# Side-chain replacements in an antibody Fv modelled against ferredoxin

One arginine stood out on the helical surface of the target, a ferredoxin, because loops from both chains of the starting antibody Fv converged on it. Around it lay other arginines, glutamates, glutamines and small alanine patches. All structures and outcomes here were computed, and the verdicts describe predicted interface quality without experimental support.

Target sequence: MANQQFEECIDACAACAVACSYCATECLKESNPENLVKCIQLDLECAAICRSAAEVMSLGSRFSAHFCRICADACHACAQECERHAEMGMEHCRLCAEACRQCARVCEQMATSV

Starting Fv: VH: QVQLQESGPGLVKPSETLSLTCTVSGFSISKYDLHWVRQAPGKGLEWLGVIYDNRKTKYNTPFTSRLTISVDTSKNQFSLKLSSVTAADTAVYYCAREFVGVIAHWGQGTLVTVSS VL: EIVLTQSPDFQSVTPKEKVTITCRASQSVRTYLHWYQQKPDQSPKLLIKHANELASGIPSRFSGSGSGTDFTLTINSLEAEDAATYYCQQDLSTPFTFGQGTKLEIK

The prefixes H: and L: mark the antibody's heavy and light chains, and unprefixed residues belong to the target. Numbering is sequential along each chain. Each mutant was made from, and compared with, the best design so far, called the template.

## Mutant 1: H:Phe99→Asn + L:Tyr32→Arg + L:Asp91→Thr

H:Phe99 in CDR-H3 rested against Ala86, Glu87 and Arg94. The other two residues held the central arginine, Arg105: L:Tyr32 in CDR-L1 lay against it and hydrogen-bonded to its backbone, while L:Asp91 in CDR-L3 formed a salt bridge with it.

The combination was predicted to be strongly deleterious, and no reliable binding mode emerged. Removing an acid and adding a positive charge beside Arg105 was plausibly costly, but this could not be separated from the loss of the aromatic rings.

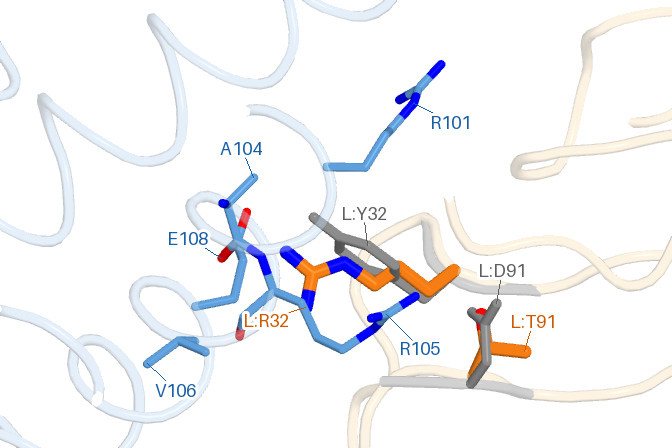
L:Tyr32→Arg and L:Asp91→Thr are overlaid on the template pose near Arg101, Arg105 and Glu108, with old side chains gray, new ones orange and target residues blue. In every panel, a dashed line is a polar contact in that particular model; the text counts only contacts that most of the models share.

## Mutant 2: H:Val100→Thr + L:His50→Tyr + L:Ser93→Arg

H:Val100 in CDR-H3 contacted Glu83 and Ala97 and made a backbone hydrogen bond to Glu98. L:His50 in CDR-L2 leaned on Arg101, and L:Ser93 in CDR-L3 only grazed Gln109.

This set was predicted to be beneficial, and the mutant became the template. H:Thr100 kept the packing but not the backbone bond, and L:Tyr50 stayed on Arg101. L:Arg93 lay along Gln109, hydrogen-bonding to its backbone and to Thr112. Elsewhere, L:Tyr32 gained a bond to the Arg101 backbone, while H:Lys31 lost its salt bridge with Glu91. The longer reach of arginine may have helped, although no replacement was tested alone.

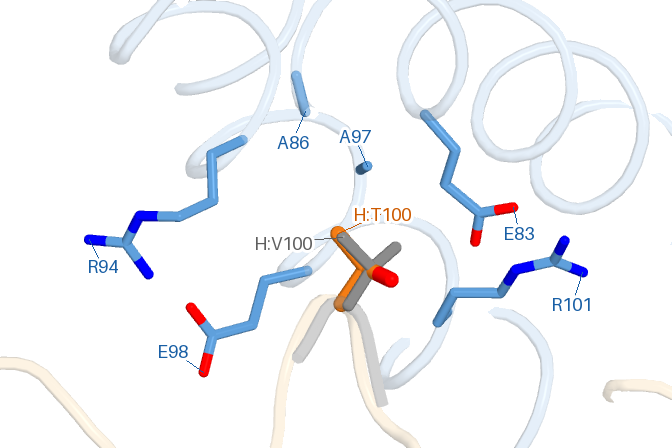
H:Val100→Thr is shown among Glu83, Ala97 and Glu98.

## Mutant 3: L:Arg30→Gln

L:Arg30 in CDR-L1 formed a salt bridge with Glu108, while also sitting near the like-charged Arg69.

Glutamine here was predicted to be strongly deleterious, leaving the Fv without a dependable placement. The attraction to Glu108 apparently outweighed any repulsion from Arg69.

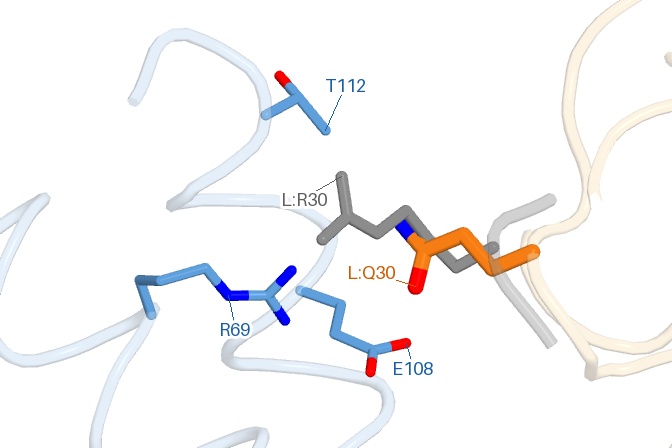
L:Arg30→Gln is shown with Arg69, Glu108 and Thr112.

## Mutant 4: L:Tyr50→Gln + L:Glu53→Thr + L:Arg93→Asn

In CDR-L2, L:Tyr50 lay against Arg101, and L:Glu53 paired with that arginine's charge while touching Gln80 and sitting close to Glu83. L:Arg93 engaged Gln109 and Thr112.

Together these replacements were predicted to be strongly deleterious. L:Gln50 still met Arg101, but L:Thr53 lost the salt bridge and scarcely reached Gln80. L:Asn93 held Gln109 but not Thr112, and L:Tyr32 lost its bond to the Arg101 backbone. A looser hold on Arg101 was one likely contributor.

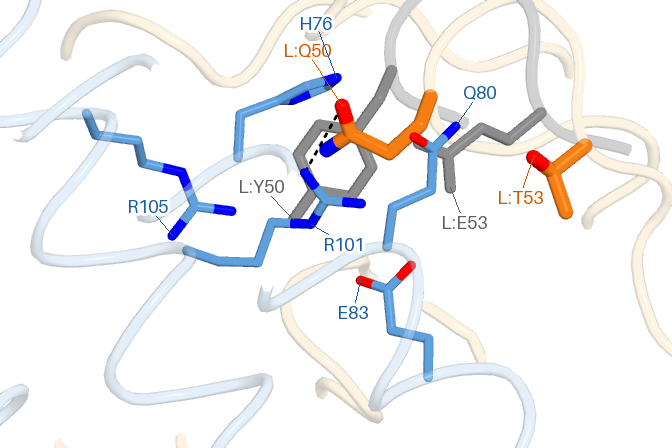
L:Tyr50→Gln and L:Glu53→Thr appear beside Gln80, Glu83 and Arg101.

## Mutant 5: H:Lys31→Gln + L:Arg30→Asp + L:Leu92→Trp

H:Lys31 in CDR-H1 now only brushed Glu91, Arg94 and Glu98. L:Arg30 paired with Glu108, and L:Leu92 in CDR-L3 touched Arg105 and Glu108, with a backbone bond to Gln109.

The predicted effect was strongly deleterious, and the complex could not be modelled with confidence. Aspartate would face Glu108 with a like charge, and tryptophan might crowd the helix, but the individual contributions remained unresolved.

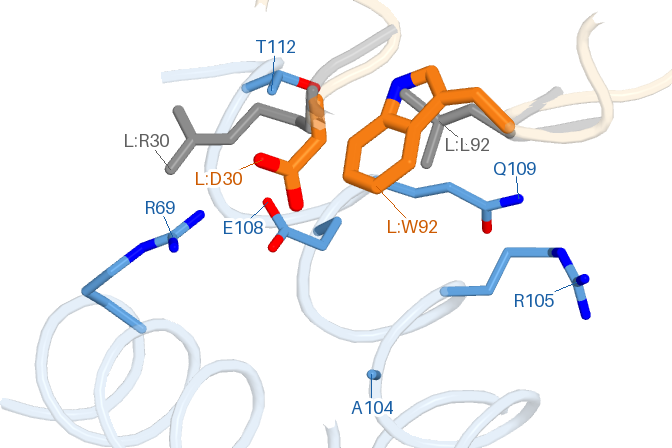
L:Leu92→Trp and L:Arg30→Asp are overlaid on the template pose near Arg105, Glu108 and Gln109.

## Mutant 6: L:Tyr50→Trp

The ring of L:Tyr50, which rested on Arg101, was exchanged for a larger one.

The change was predicted to be neutral, so the template kept tyrosine. Tryptophan preserved the packing and added a hydrogen bond to Glu83, while L:Tyr32 lost its bond to the Arg101 backbone. Either flat ring seemed an adequate partner for the arginine.

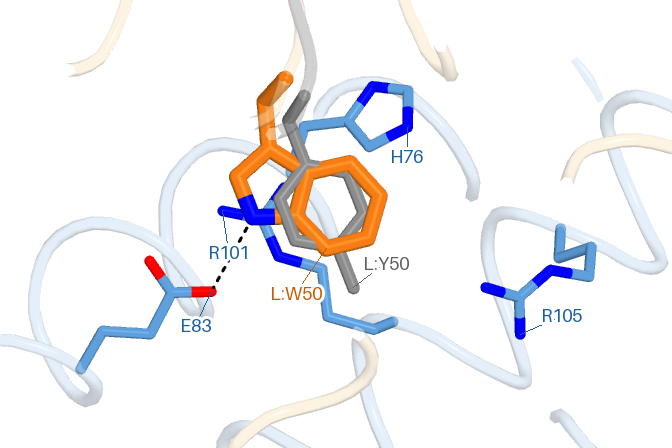
L:Tyr50→Trp is shown with His76, Glu83, Arg101 and Arg105.

## Mutant 7: H:Gly101→Leu

H:Gly101 in CDR-H3 had no side chain to offer and met the target through a backbone hydrogen bond to Arg105.

Leucine was predicted to be beneficial and was carried into the template. It gave up that bond but packed against Arg101 and Gln102. H:Thr100 gained a hydrogen bond to Glu83 and contact with Glu98, and L:Arg30 left the vicinity of Arg69 and bonded to the Arg105 backbone. L:Tyr32 lost its contacts with Ala104 and the Arg101 backbone. The leucine probably filled unused space against the aliphatic stems of two polar side chains.

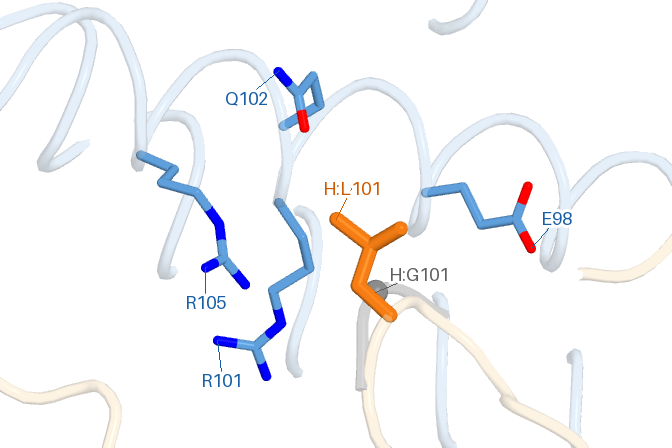
H:Gly101→Leu appears among Glu98, Arg101, Gln102 and Arg105.

## Mutant 8: H:Tyr32→Gln + L:Tyr50→Trp + L:Ser56→Lys

H:Tyr32 in CDR-H1 lay against Arg94 and hydrogen-bonded to it. L:Tyr50 covered Arg101, and L:Ser56 in CDR-L2 made only marginal contact with Glu87.

This mutant was predicted to be deleterious. H:Gln32 hardly reached Arg94, which now lay near the like-charged H:Arg97. L:Trp50 remained on Arg101, and L:Lys56 touched Glu87 and bonded to its backbone, but the framework residue L:Lys49 lost its salt bridge to Glu87. Since tryptophan had been neutral in the previous template, the other two replacements were the likelier causes.

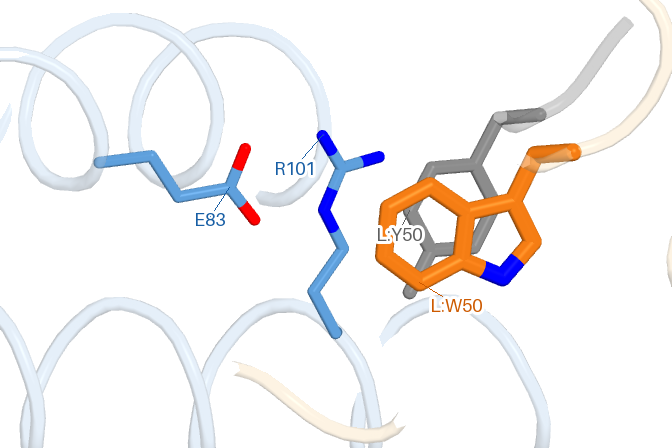
L:Tyr50→Trp is shown beside Glu83 and Arg101.

## Mutant 9: L:Tyr50→Lys + L:Asp91→Ser + L:Leu92→Val

L:Tyr50 contacted Arg101, L:Asp91 formed the salt bridge with Arg105, and L:Leu92 by now only skimmed Arg105.

The three replacements were predicted to be strongly deleterious and yielded no trustworthy pose. Placing lysine beside one arginine while removing the counter-charge of another offered a plausible explanation.

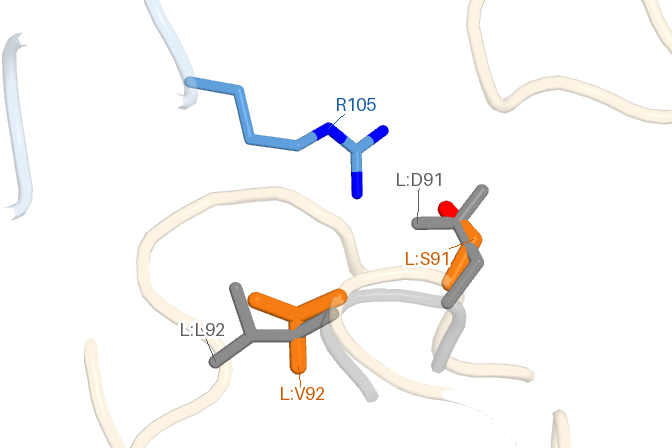
L:Leu92→Val and L:Asp91→Ser are overlaid on the template pose next to Arg105.

## Mutant 10: L:Tyr32→Lys + L:Glu53→His + L:Ser56→Lys

L:Tyr32 lay across Arg105 and Glu108 and hydrogen-bonded to both. L:Glu53 bonded to Gln80 and paired with Arg101, while L:Ser56 sat at the fringe by Glu87.

A strongly deleterious effect was predicted, with no well-defined complex to inspect. The mutant removed a ring and an acid from beside the target's arginines and added positive charge, any of which may have contributed.

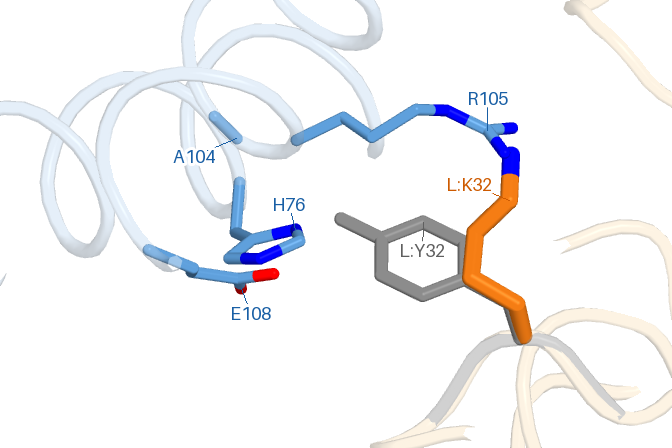
L:Tyr32→Lys is overlaid on the template pose near Ala104, Arg105 and Glu108.

## Mutant 11: H:Tyr32→Lys

H:Tyr32, with its packing and hydrogen bond to Arg94, was here replaced alone.

Lysine was predicted to be deleterious. It brought a positive charge close to Arg94 and reproduced neither contact. Farther away, H:Leu101 gained contact with Glu98 and L:Glu53 lost its bond to Gln80. Because uncharged glutamine had also failed to hold Arg94 in mutant 8, the missing tyrosine probably mattered in addition to any repulsion.

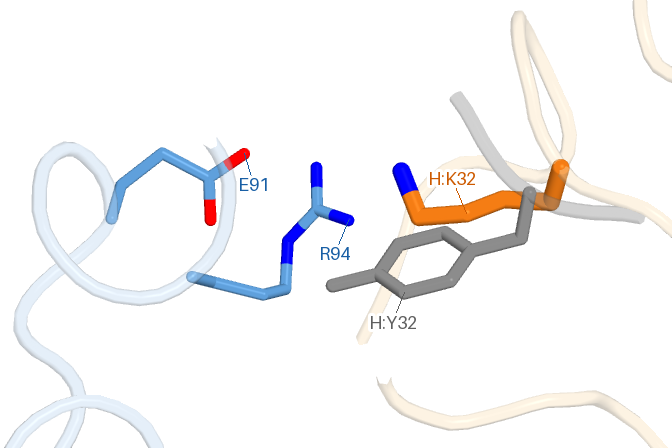
H:Tyr32→Lys is shown with Glu91 and Arg94.

## Mutant 12: L:Arg30→Gln

This replacement recurred in the template carrying H:Leu101, where L:Arg30 paired with Glu108 and bonded to the Arg105 backbone.

It was predicted to be deleterious, though less severely than in mutant 3. The complex persisted, but L:Gln30 made only glancing contact with Glu108 and Gln109, and L:Lys49 lost its salt bridge to Glu87. The added heavy-chain packing may have cushioned the loss of the arginine.

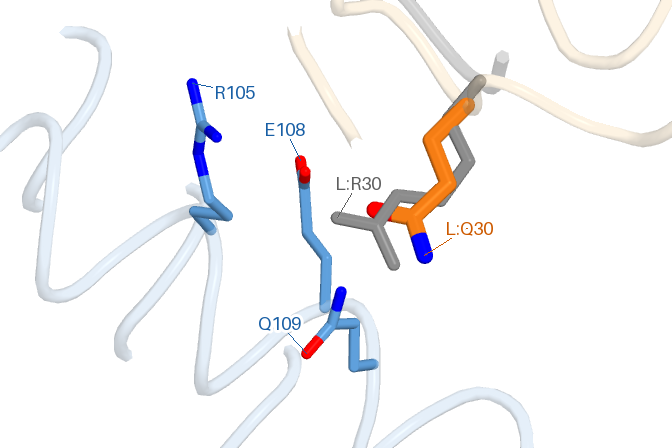
L:Arg30→Gln appears beside Arg105, Glu108 and Gln109.

## Mutant 13: H:Phe99→Tyr + L:Tyr50→Asp + L:Glu53→Lys

H:Phe99 occupied the patch formed by Ala86, Glu87 and Arg94, while L:Tyr50 and L:Glu53 supplied a ring and a counter-charge to Arg101.

The set was predicted to be strongly deleterious, and the Fv's position became uncertain. Charge reversal at L:53 would be expected to repel Arg101, and the new acid at L:50 did not rescue the combination. The effect of the extra hydroxyl at H:99 could not be isolated.

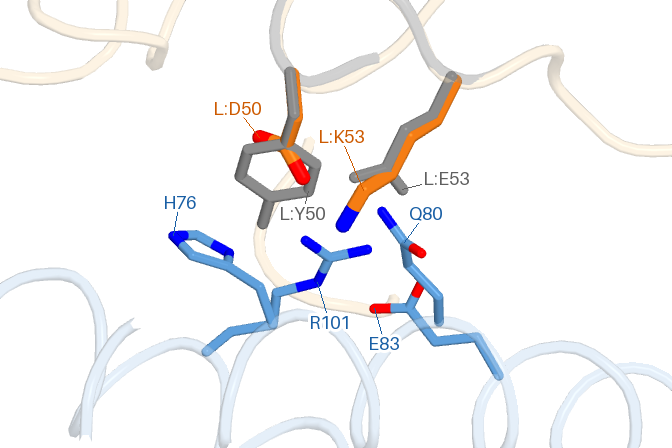
L:Glu53→Lys and L:Tyr50→Asp are overlaid on the template pose near Gln80, Glu83 and Arg101.

## Mutant 14: L:Glu53→Gly

L:Glu53 had mixed surroundings, with a salt bridge to Arg101 and a hydrogen bond to Gln80 set against the nearby negative charge of Glu83.

Removing its side chain was predicted to be deleterious. Glycine made no persistent contact with the target, suggesting that the glutamate's attractions had exceeded its repulsion. Added loop flexibility may also have played a part.

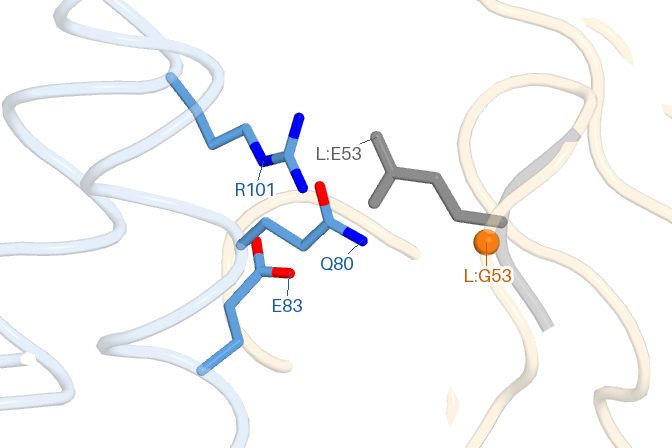
L:Glu53→Gly is shown with Gln80, Glu83 and Arg101.

## Mutant 15: H:Phe99→Lys

The H:Phe99 ring, seated against Ala86, Glu87 and Arg94, was exchanged for a flexible, positively charged side chain.

This single replacement was predicted to be strongly deleterious. Lysine formed a salt bridge with Glu87 but lost the ring's packing. H:Thr100 lost contact with Glu98, and the hydrogen bonds from L:Arg30 to Arg105 and from L:Tyr32 to Glu108 disappeared. Like charges also drew together, H:Glu98 with the target's Glu98 and L:Arg30 with Arg69. The ring probably helped seat the whole Fv in a way that an ion pair could not.

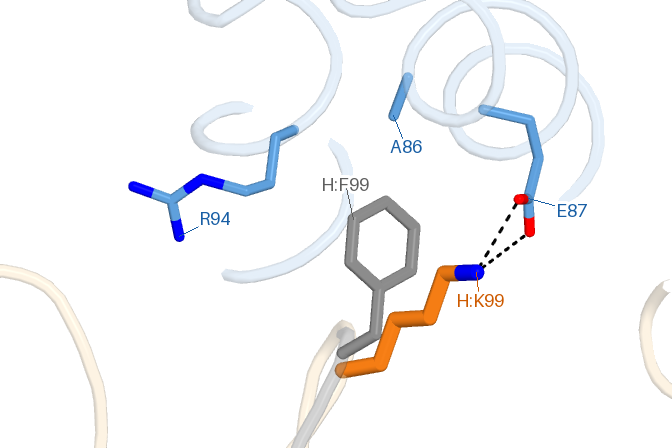
H:Phe99→Lys appears among Ala86, Glu87 and Arg94.

## The final design

Mutant 7 was the best design overall, differing from the start by H:Val100→Thr + H:Gly101→Leu + L:His50→Tyr + L:Ser93→Arg. It was predicted to be far better than the starting Fv, although confidence in its modelled interface was only moderate.

Final Fv: VH: QVQLQESGPGLVKPSETLSLTCTVSGFSISKYDLHWVRQAPGKGLEWLGVIYDNRKTKYNTPFTSRLTISVDTSKNQFSLKLSSVTAADTAVYYCAREFTLVIAHWGQGTLVTVSS VL: EIVLTQSPDFQSVTPKEKVTITCRASQSVRTYLHWYQQKPDQSPKLLIKYANELASGIPSRFSGSGSGTDFTLTINSLEAEDAATYYCQQDLRTPFTFGQGTKLEIK

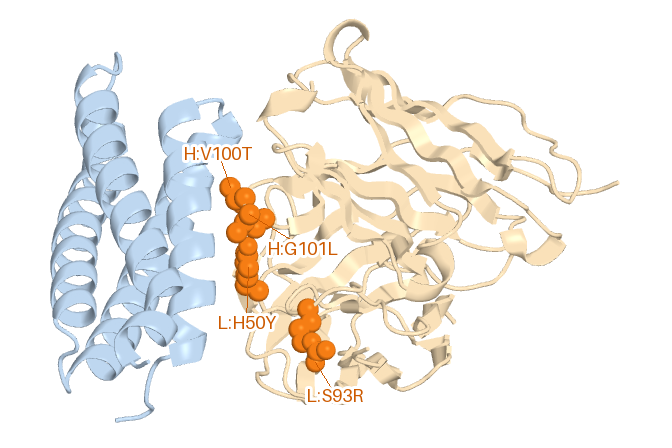
The whole final complex is shown with the target pale blue, the Fv pale orange and side chains that differ from the start as orange spheres.

## What this target wants from a binder

On the heavy chain, the predictions favored side chains that packed against this polar surface: phenylalanine at H:99 on Ala86, Glu87 and Arg94, tyrosine at H:32 on Arg94, and leucine at H:101 on Arg101 and Gln102. Single replacements supported each. H:Thr100 offered a hydrogen bond to Glu83, but it arrived in a group, as did L:Arg93, which was not among the final design's main contacts.

On the light chain, the predictions favored opposite charges flanked by rings. These were arginine at L:30 for Glu108, glutamate at L:53 with tyrosine or tryptophan at L:50 for Arg101, and aspartate at L:91 with tyrosine at L:32 for Arg105. Evidence for that last pair came only from combined replacements, and L:Lys49, which paired with Glu83 and Glu87, was never varied.

The predictions argued against neutralizing or reversing the charges at L:30 and L:53, even to relieve a nearby like charge. They also disfavored trading interface rings for lysine or arginine beside the target's own arginines, even where a new salt bridge resulted.